Q: The target is a bacterial ribbon-helix-helix domain-containing protein, and the binder is a nanobody.

Target sequence: MCHIYASTDPAEYEQITRSVRLHGAVTSVRLERRFWAVLEELAESEGTGLPKFLETLHDEASALHGEVGNFASLLRVVCATYLDRVKQPGRRQVA

Starting nanobody: AVQLQASGGGFVQPGGSLRLSCAASGFTVIIIGMGWFRQAPGKEREFVSYIFTFRRITYYEDSVKGRFTISRDNSKNTVYLQMNSLRAEDTATYYCAAEVISVSTLQAVVYWGQGTQVTVSS

What is the site like?

A: It is mostly helical, mixing hydrophobic target residues such as F53, L57 and Y82 with charged ones such as E41, E60 and R85, and it extends into a C-terminal loop. Numbering is sequential along each chain, without an antibody scheme. All structures and all effects on binding here are computed, not measured.

Q: What does F52Q in the binder's CDR2 do?

A: Computed binding goes up. F52 rests against target V86, and glutamine keeps that contact while adding a hydrogen bond to the V86 backbone. An amide can satisfy a backbone polar group as a phenyl ring cannot, which may explain the gain. This variant becomes the working design.

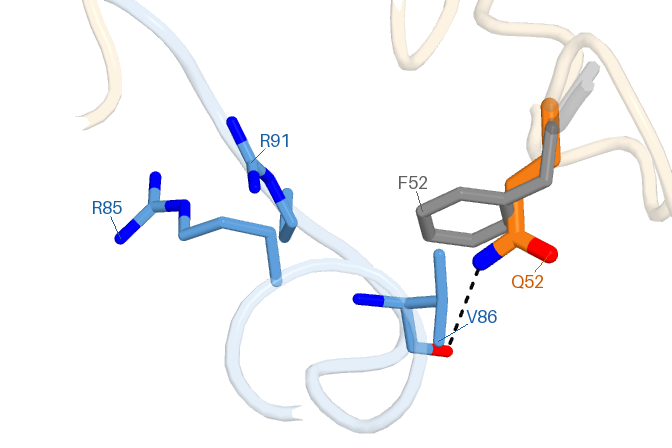
F52Q near target R85, V86 and R91, with the old side chain gray, the new one orange and target residues blue. Throughout, dashed lines are the polar contacts of just the one model drawn; a bond that most other predictions lack is treated as absent in the text.

Q: What about F27Y/T53A, in CDR1 and CDR2?

A: Computed binding holds level, so neither is kept. F27 lies against target T56 and E60, whereas tyrosine finds no lasting contact. Position 53 only grazes target S45 either way. Binder E99 gains packing against target R85, possibly offsetting the loss.

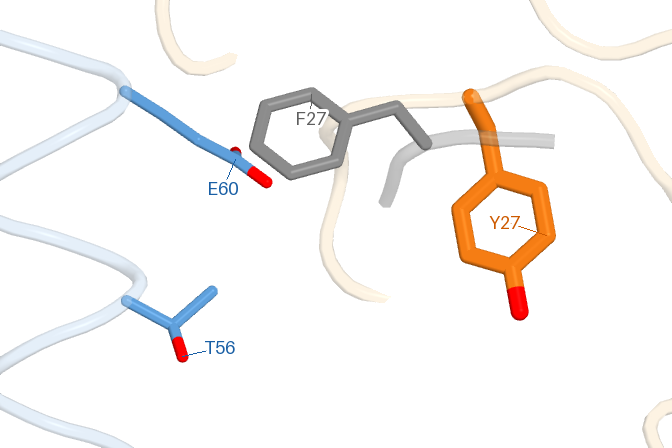
F27Y beside target T56 and E60.

Q: And I32N/Q52M, in the same two loops?

A: Computed binding goes down sharply. In the working design, I32 leans on target R85 and Q52 hydrogen-bonds to target V86. Asparagine offers less hydrophobic surface, and methionine lacks the amide. Either could matter, but the variant has no reliable pose to show its contacts.

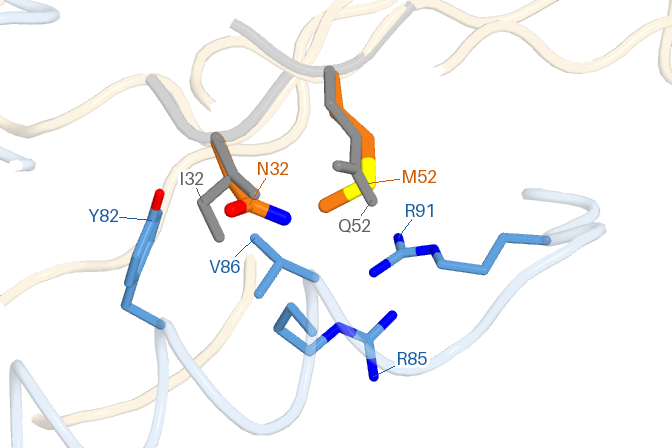
I32N/Q52M laid onto the earlier design's pose, with target Y82, R85, V86 and R91.

Q: How does Q52W/V103T, in CDR2 and CDR3, fare?

A: It brings a large fall in computed binding, and the nanobody's placement becomes uncertain. V103 sits among target L57, E60, A61 and L64, a largely nonpolar patch that may not suit threonine's hydroxyl. Tryptophan also replaces the amide beside target V86 with a bulky ring. The two effects cannot be separated.

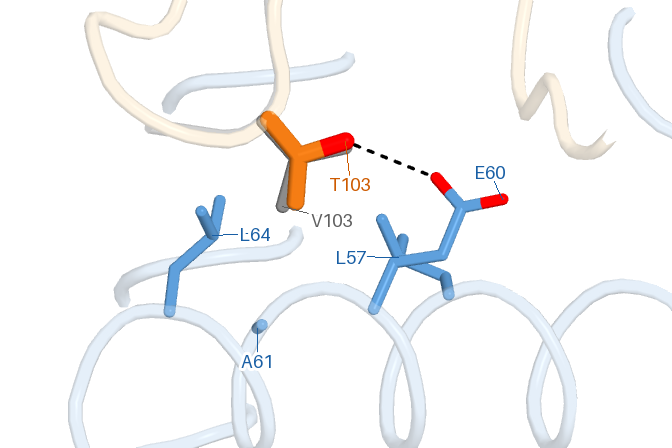
V103T among target L57, E60, A61 and L64.

Q: What happens with I101Y/Q107E, both in CDR3?

A: Computed binding drops steeply, with no trustworthy pose. I101 fits against target T81 and Y82, while Q107 only brushes T81. Crowding by tyrosine is plausible, though this pair alone cannot exclude an effect of the new negative charge.

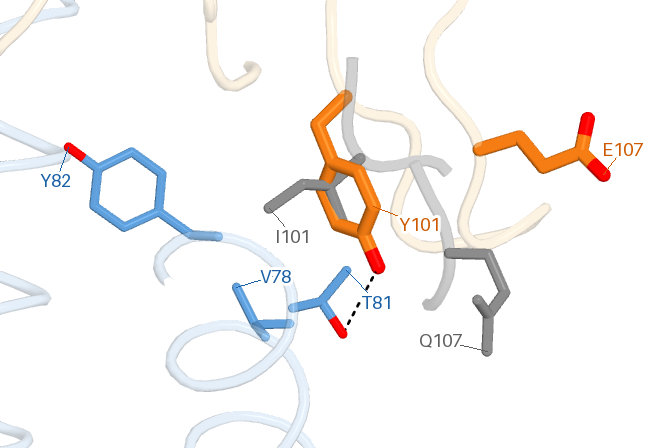
I101Y/Q107E with target V78, T81 and Y82.

Q: What about E99W in CDR3?

A: Computed binding goes far down. E99 forms salt bridges with target R85 and R91. Tryptophan's contacts cannot be assigned with confidence, but a large neutral ring cannot replace that charge pairing, the likely source of the loss.

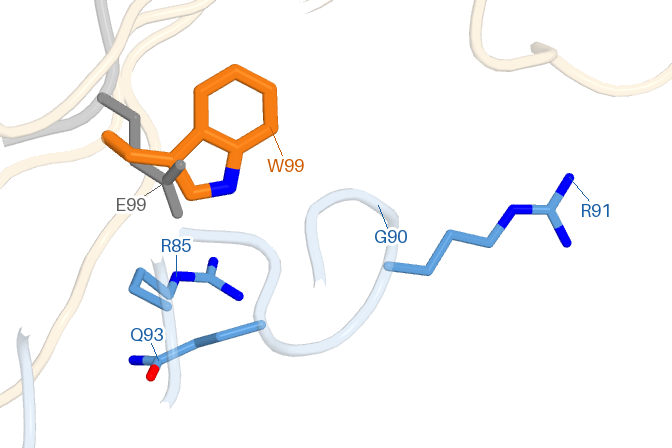
E99W near target R85, G90, R91 and Q93.

Q: And T28D in CDR1?

A: This also lowers computed binding greatly. T28 makes only glancing contact with target E60, so there is little packing to lose. Aspartate would put a negative charge near that glutamate, suggesting repulsion, although the variant's pose is too uncertain to confirm it.

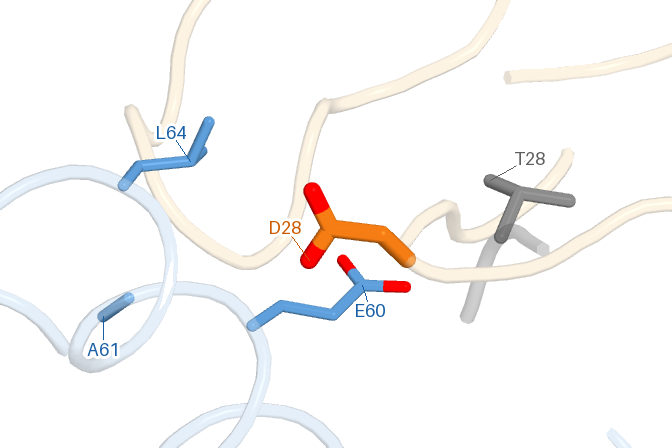
T28D laid onto the earlier design's pose, with target E60, A61 and L64.

Q: What does V29S do next door?

A: Computed binding is about unchanged, and valine stays. V29 nestles against target F53, T56 and L57, while serine merely skims target E46 and E60. Binder F27 also loses its packing on target E60. Those contacts apparently contribute little overall.

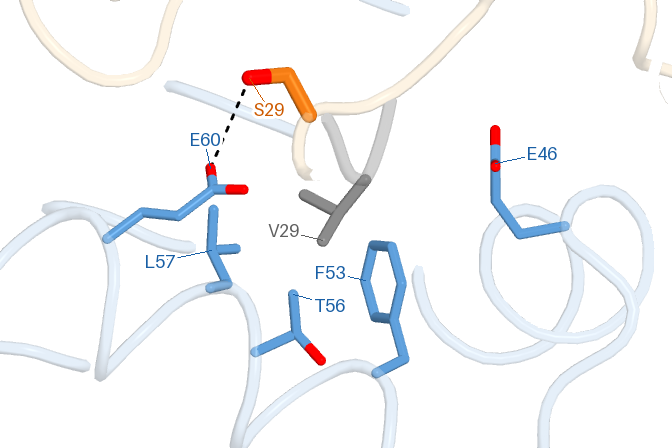
V29S with target E46, F53, T56, L57 and E60.

Q: And I30N, one step further along CDR1?

A: Computed binding falls a long way. I30 presses on the ring of target F53, and no dependable pose emerges with asparagine. A polar amide is probably a poor substitute for hydrocarbon against this hydrophobic surface.

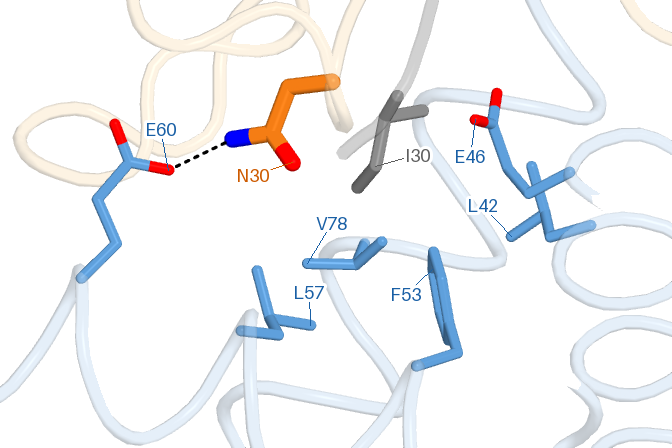
I30N amid target residues including L42, F53, L57 and V78.

Q: How about V29Q/Q52V, in CDR1 and CDR2?

A: Computed binding goes down. Q29 gives up valine's contacts with target F53, T56 and L57 for a light touch on E60. V52 still meets target V86 but loses the hydrogen bond. Elsewhere, binder F27 loses packing on target E60, and binder E99 gains it on target R85. Since V29S sheds similar contacts harmlessly, the missing hydrogen bond is the likelier cause, though it is not isolated.

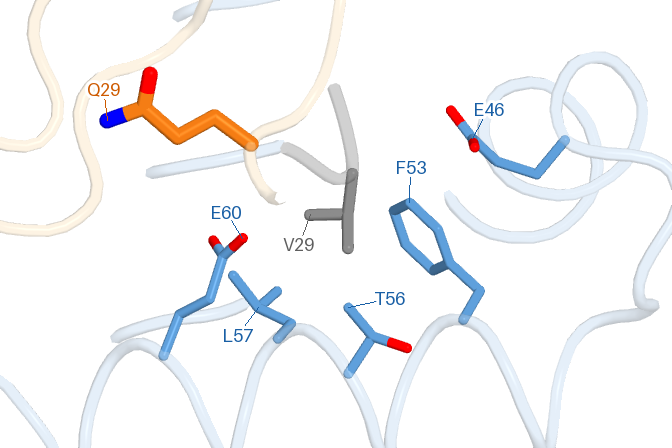
V29Q with target E46, F53, T56, L57 and E60.

Q: What comes of Y59H in CDR2?

A: There is no clear change in computed binding. Y59 lies on target loop residues P89 and G90, while the smaller histidine just reaches P89. Binder T53 gains packing on target S45, and binder R55 loses its salt bridge to target E41. The mutation is not kept.

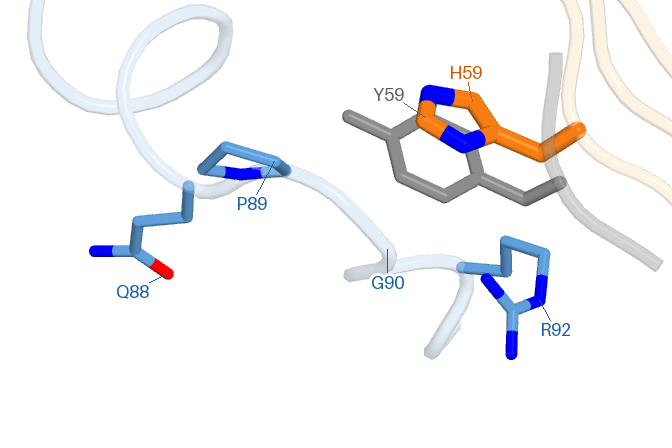
Y59H beside target Q88, P89, G90 and R92.

Q: And Y59Q instead?

A: Computed binding again stays level, leaving the working design as it is. Glutamine trades the ring's packing for faint contacts along the target loop from P89 to R92. An aromatic side chain seems dispensable here.

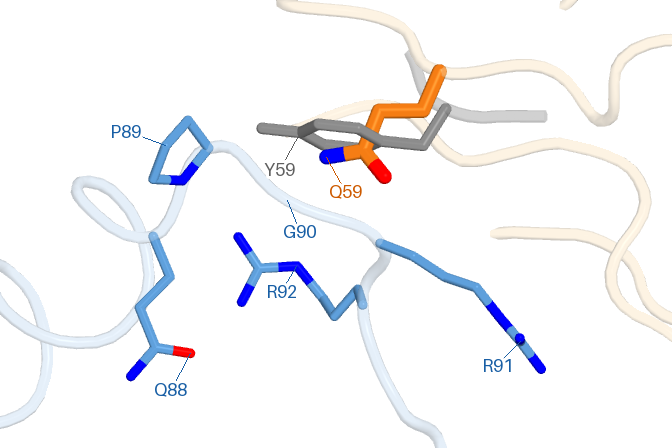
Y59Q beside target Q88, P89, G90, R91 and R92.

Q: What does S104A in CDR3 do?

A: It raises computed binding and joins the working design. Serine and alanine both sit at the edge of contact with target L64 and H65, so the contacts do not explain the gain. Removing a hydroxyl may reduce the cost of shedding water there.

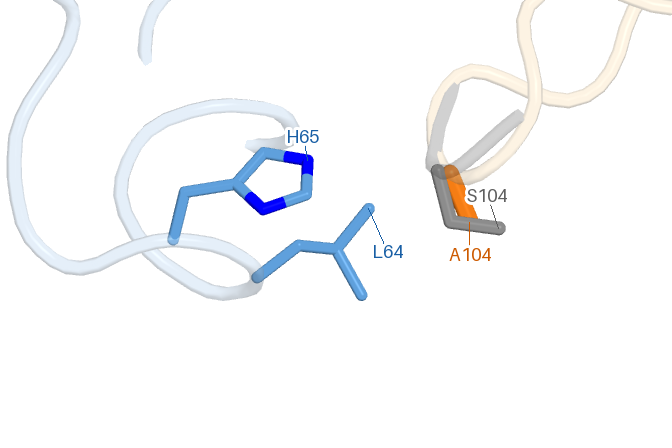
S104A next to target L64 and H65.

Q: What about V29I/I32T, both in CDR1?

A: Computed binding declines. In the current working design, V29 only grazes target E46 and E60, while isoleucine settles against target F53, T56 and L57. T32 keeps isoleucine's partners, target Y82 and R85. The contacts alone do not account for the loss, but a smaller, more polar residue at 32 may cover those partners less well.

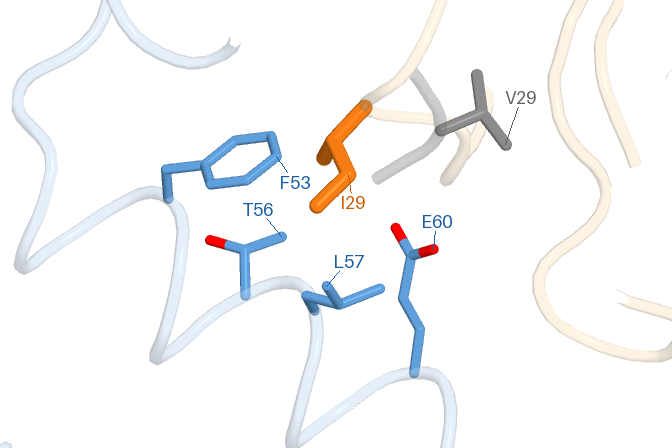
V29I with target F53, T56, L57 and E60.

Q: How does F54V/V103L, in CDR2 and CDR3, turn out?

A: Computed binding goes up, and both are carried forward. F54 contacts target E41, E44 and S45, while the compact valine exchanges E44 for target Y82. L103 keeps valine's packing on target L57 and E60, loses A61 and L64, and gains a backbone hydrogen bond to target H65. Binder framework residue R72 also gains a hydrogen bond to the backbone of target S45. This suggests a modest reseating of the interface, which cannot be credited to either mutation alone.

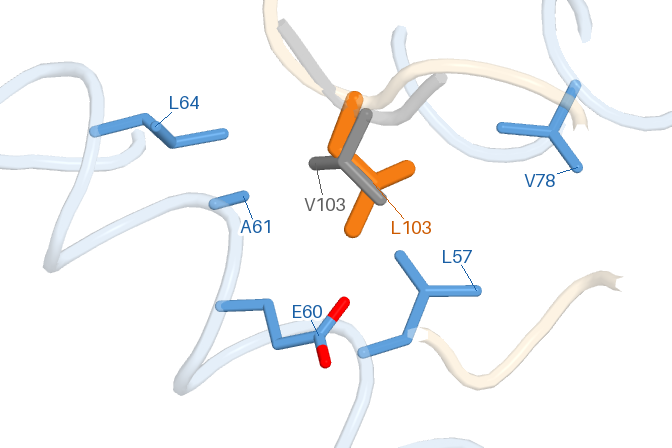
V103L among target L57, E60, A61, L64 and V78.

Q: And R55N in CDR2?

A: That sends computed binding down. R55 forms a salt bridge with target E41, whereas the short, neutral asparagine holds no stable contact. Binder V110 gains packing on target V94, apparently too little to make up for the lost charge pair.

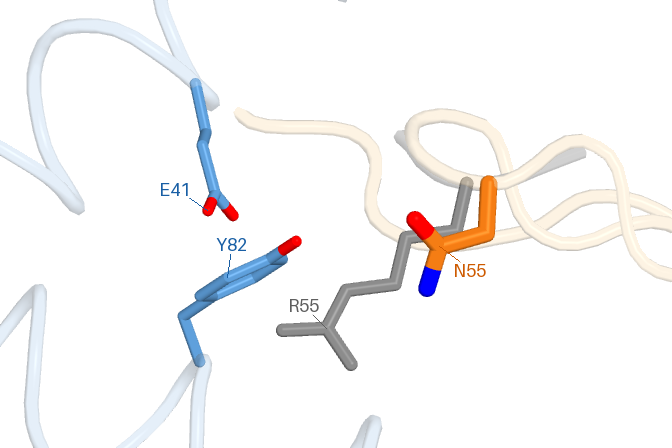
R55N near target E41 and Y82.

Q: What does I101Y do by itself?

A: Computed binding plunges, and the pose is again unreliable. This time the loss belongs to tyrosine alone, without Q107E. The space that I101 fills against target T81 and Y82 probably suits a branched aliphatic side chain and cannot take a long, rigid ring.

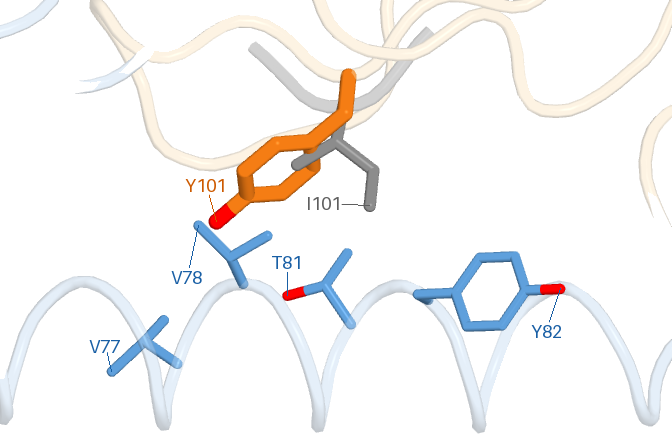
I101Y with target V77, V78, T81 and Y82.

Q: What about T28G/Y59R, in CDR1 and CDR2?

A: Computed binding rises, and both enter the working design. G28 preserves the backbone hydrogen bond that T28 now makes to target E60. R59 swaps tyrosine's packing on target P89 for slight contact with target G90 and R92. Binder F27 gains packing on target A63 and L64, while binder L103 loses it on target E60. Glycine's flexibility may let CDR1 lay F27 along the helix, but neither mutation is tested alone.

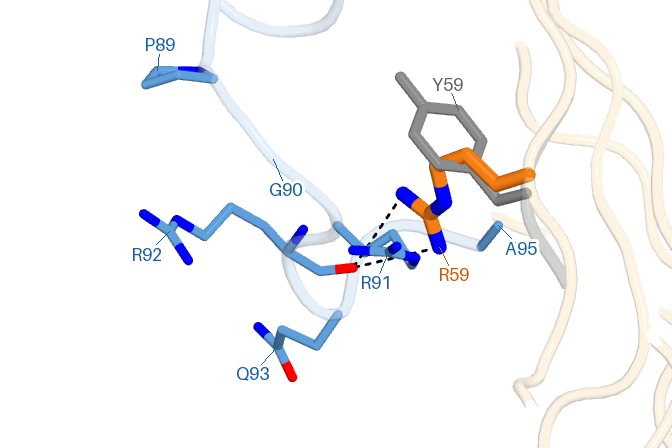
Y59R beside target residues including P89, G90, R91 and R92.

Q: Which design comes out best overall?

A: The one carrying T28G/F52Q/F54V/Y59R/V103L/S104A. Its computed binding is far above that of the start, and its interface is predicted with confidence.

Final sequence: AVQLQASGGGFVQPGGSLRLSCAASGFGVIIIGMGWFRQAPGKEREFVSYIQTVRRITRYEDSVKGRFTISRDNSKNTVYLQMNSLRAEDTATYYCAAEVISLATLQAVVYWGQGTQVTVSS

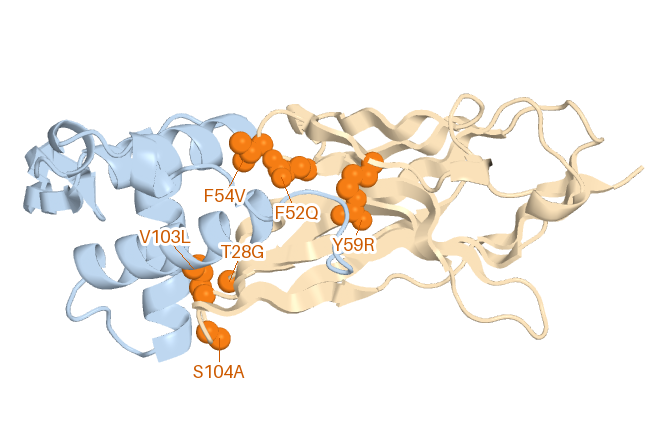
The whole final complex, with the target pale blue, the binder pale orange and side chains that differ from the start as orange spheres.

Q: So what does this target want from a binder?

A: The predictions favor aliphatic side chains against its helices: binder I30 near target F53 and L57, binder I101 on target T81 and Y82, and probably binder I32 on target Y82 and R85. They also favor complementary charges around these, with binder E99 facing target R85 and binder R55 facing target E41.

Glutamine is the preferred residue among those tried at binder position 52, although the final model shows only its packing on target V86, without the hydrogen bond. Alanine is favored over serine at 104. Binder V54 with L103, and G28 with R59, are supported only as pairs. Binder positions 29 and 59 tolerate some polar replacements.

The predictions argue against asparagine at binder position 30, tyrosine at 101, an acid at 28 beside target E60, and neutral replacements like those tried at 55 and 99. Less certainly, because those mutations come in pairs, they also discourage polar side chains at 32 and 103.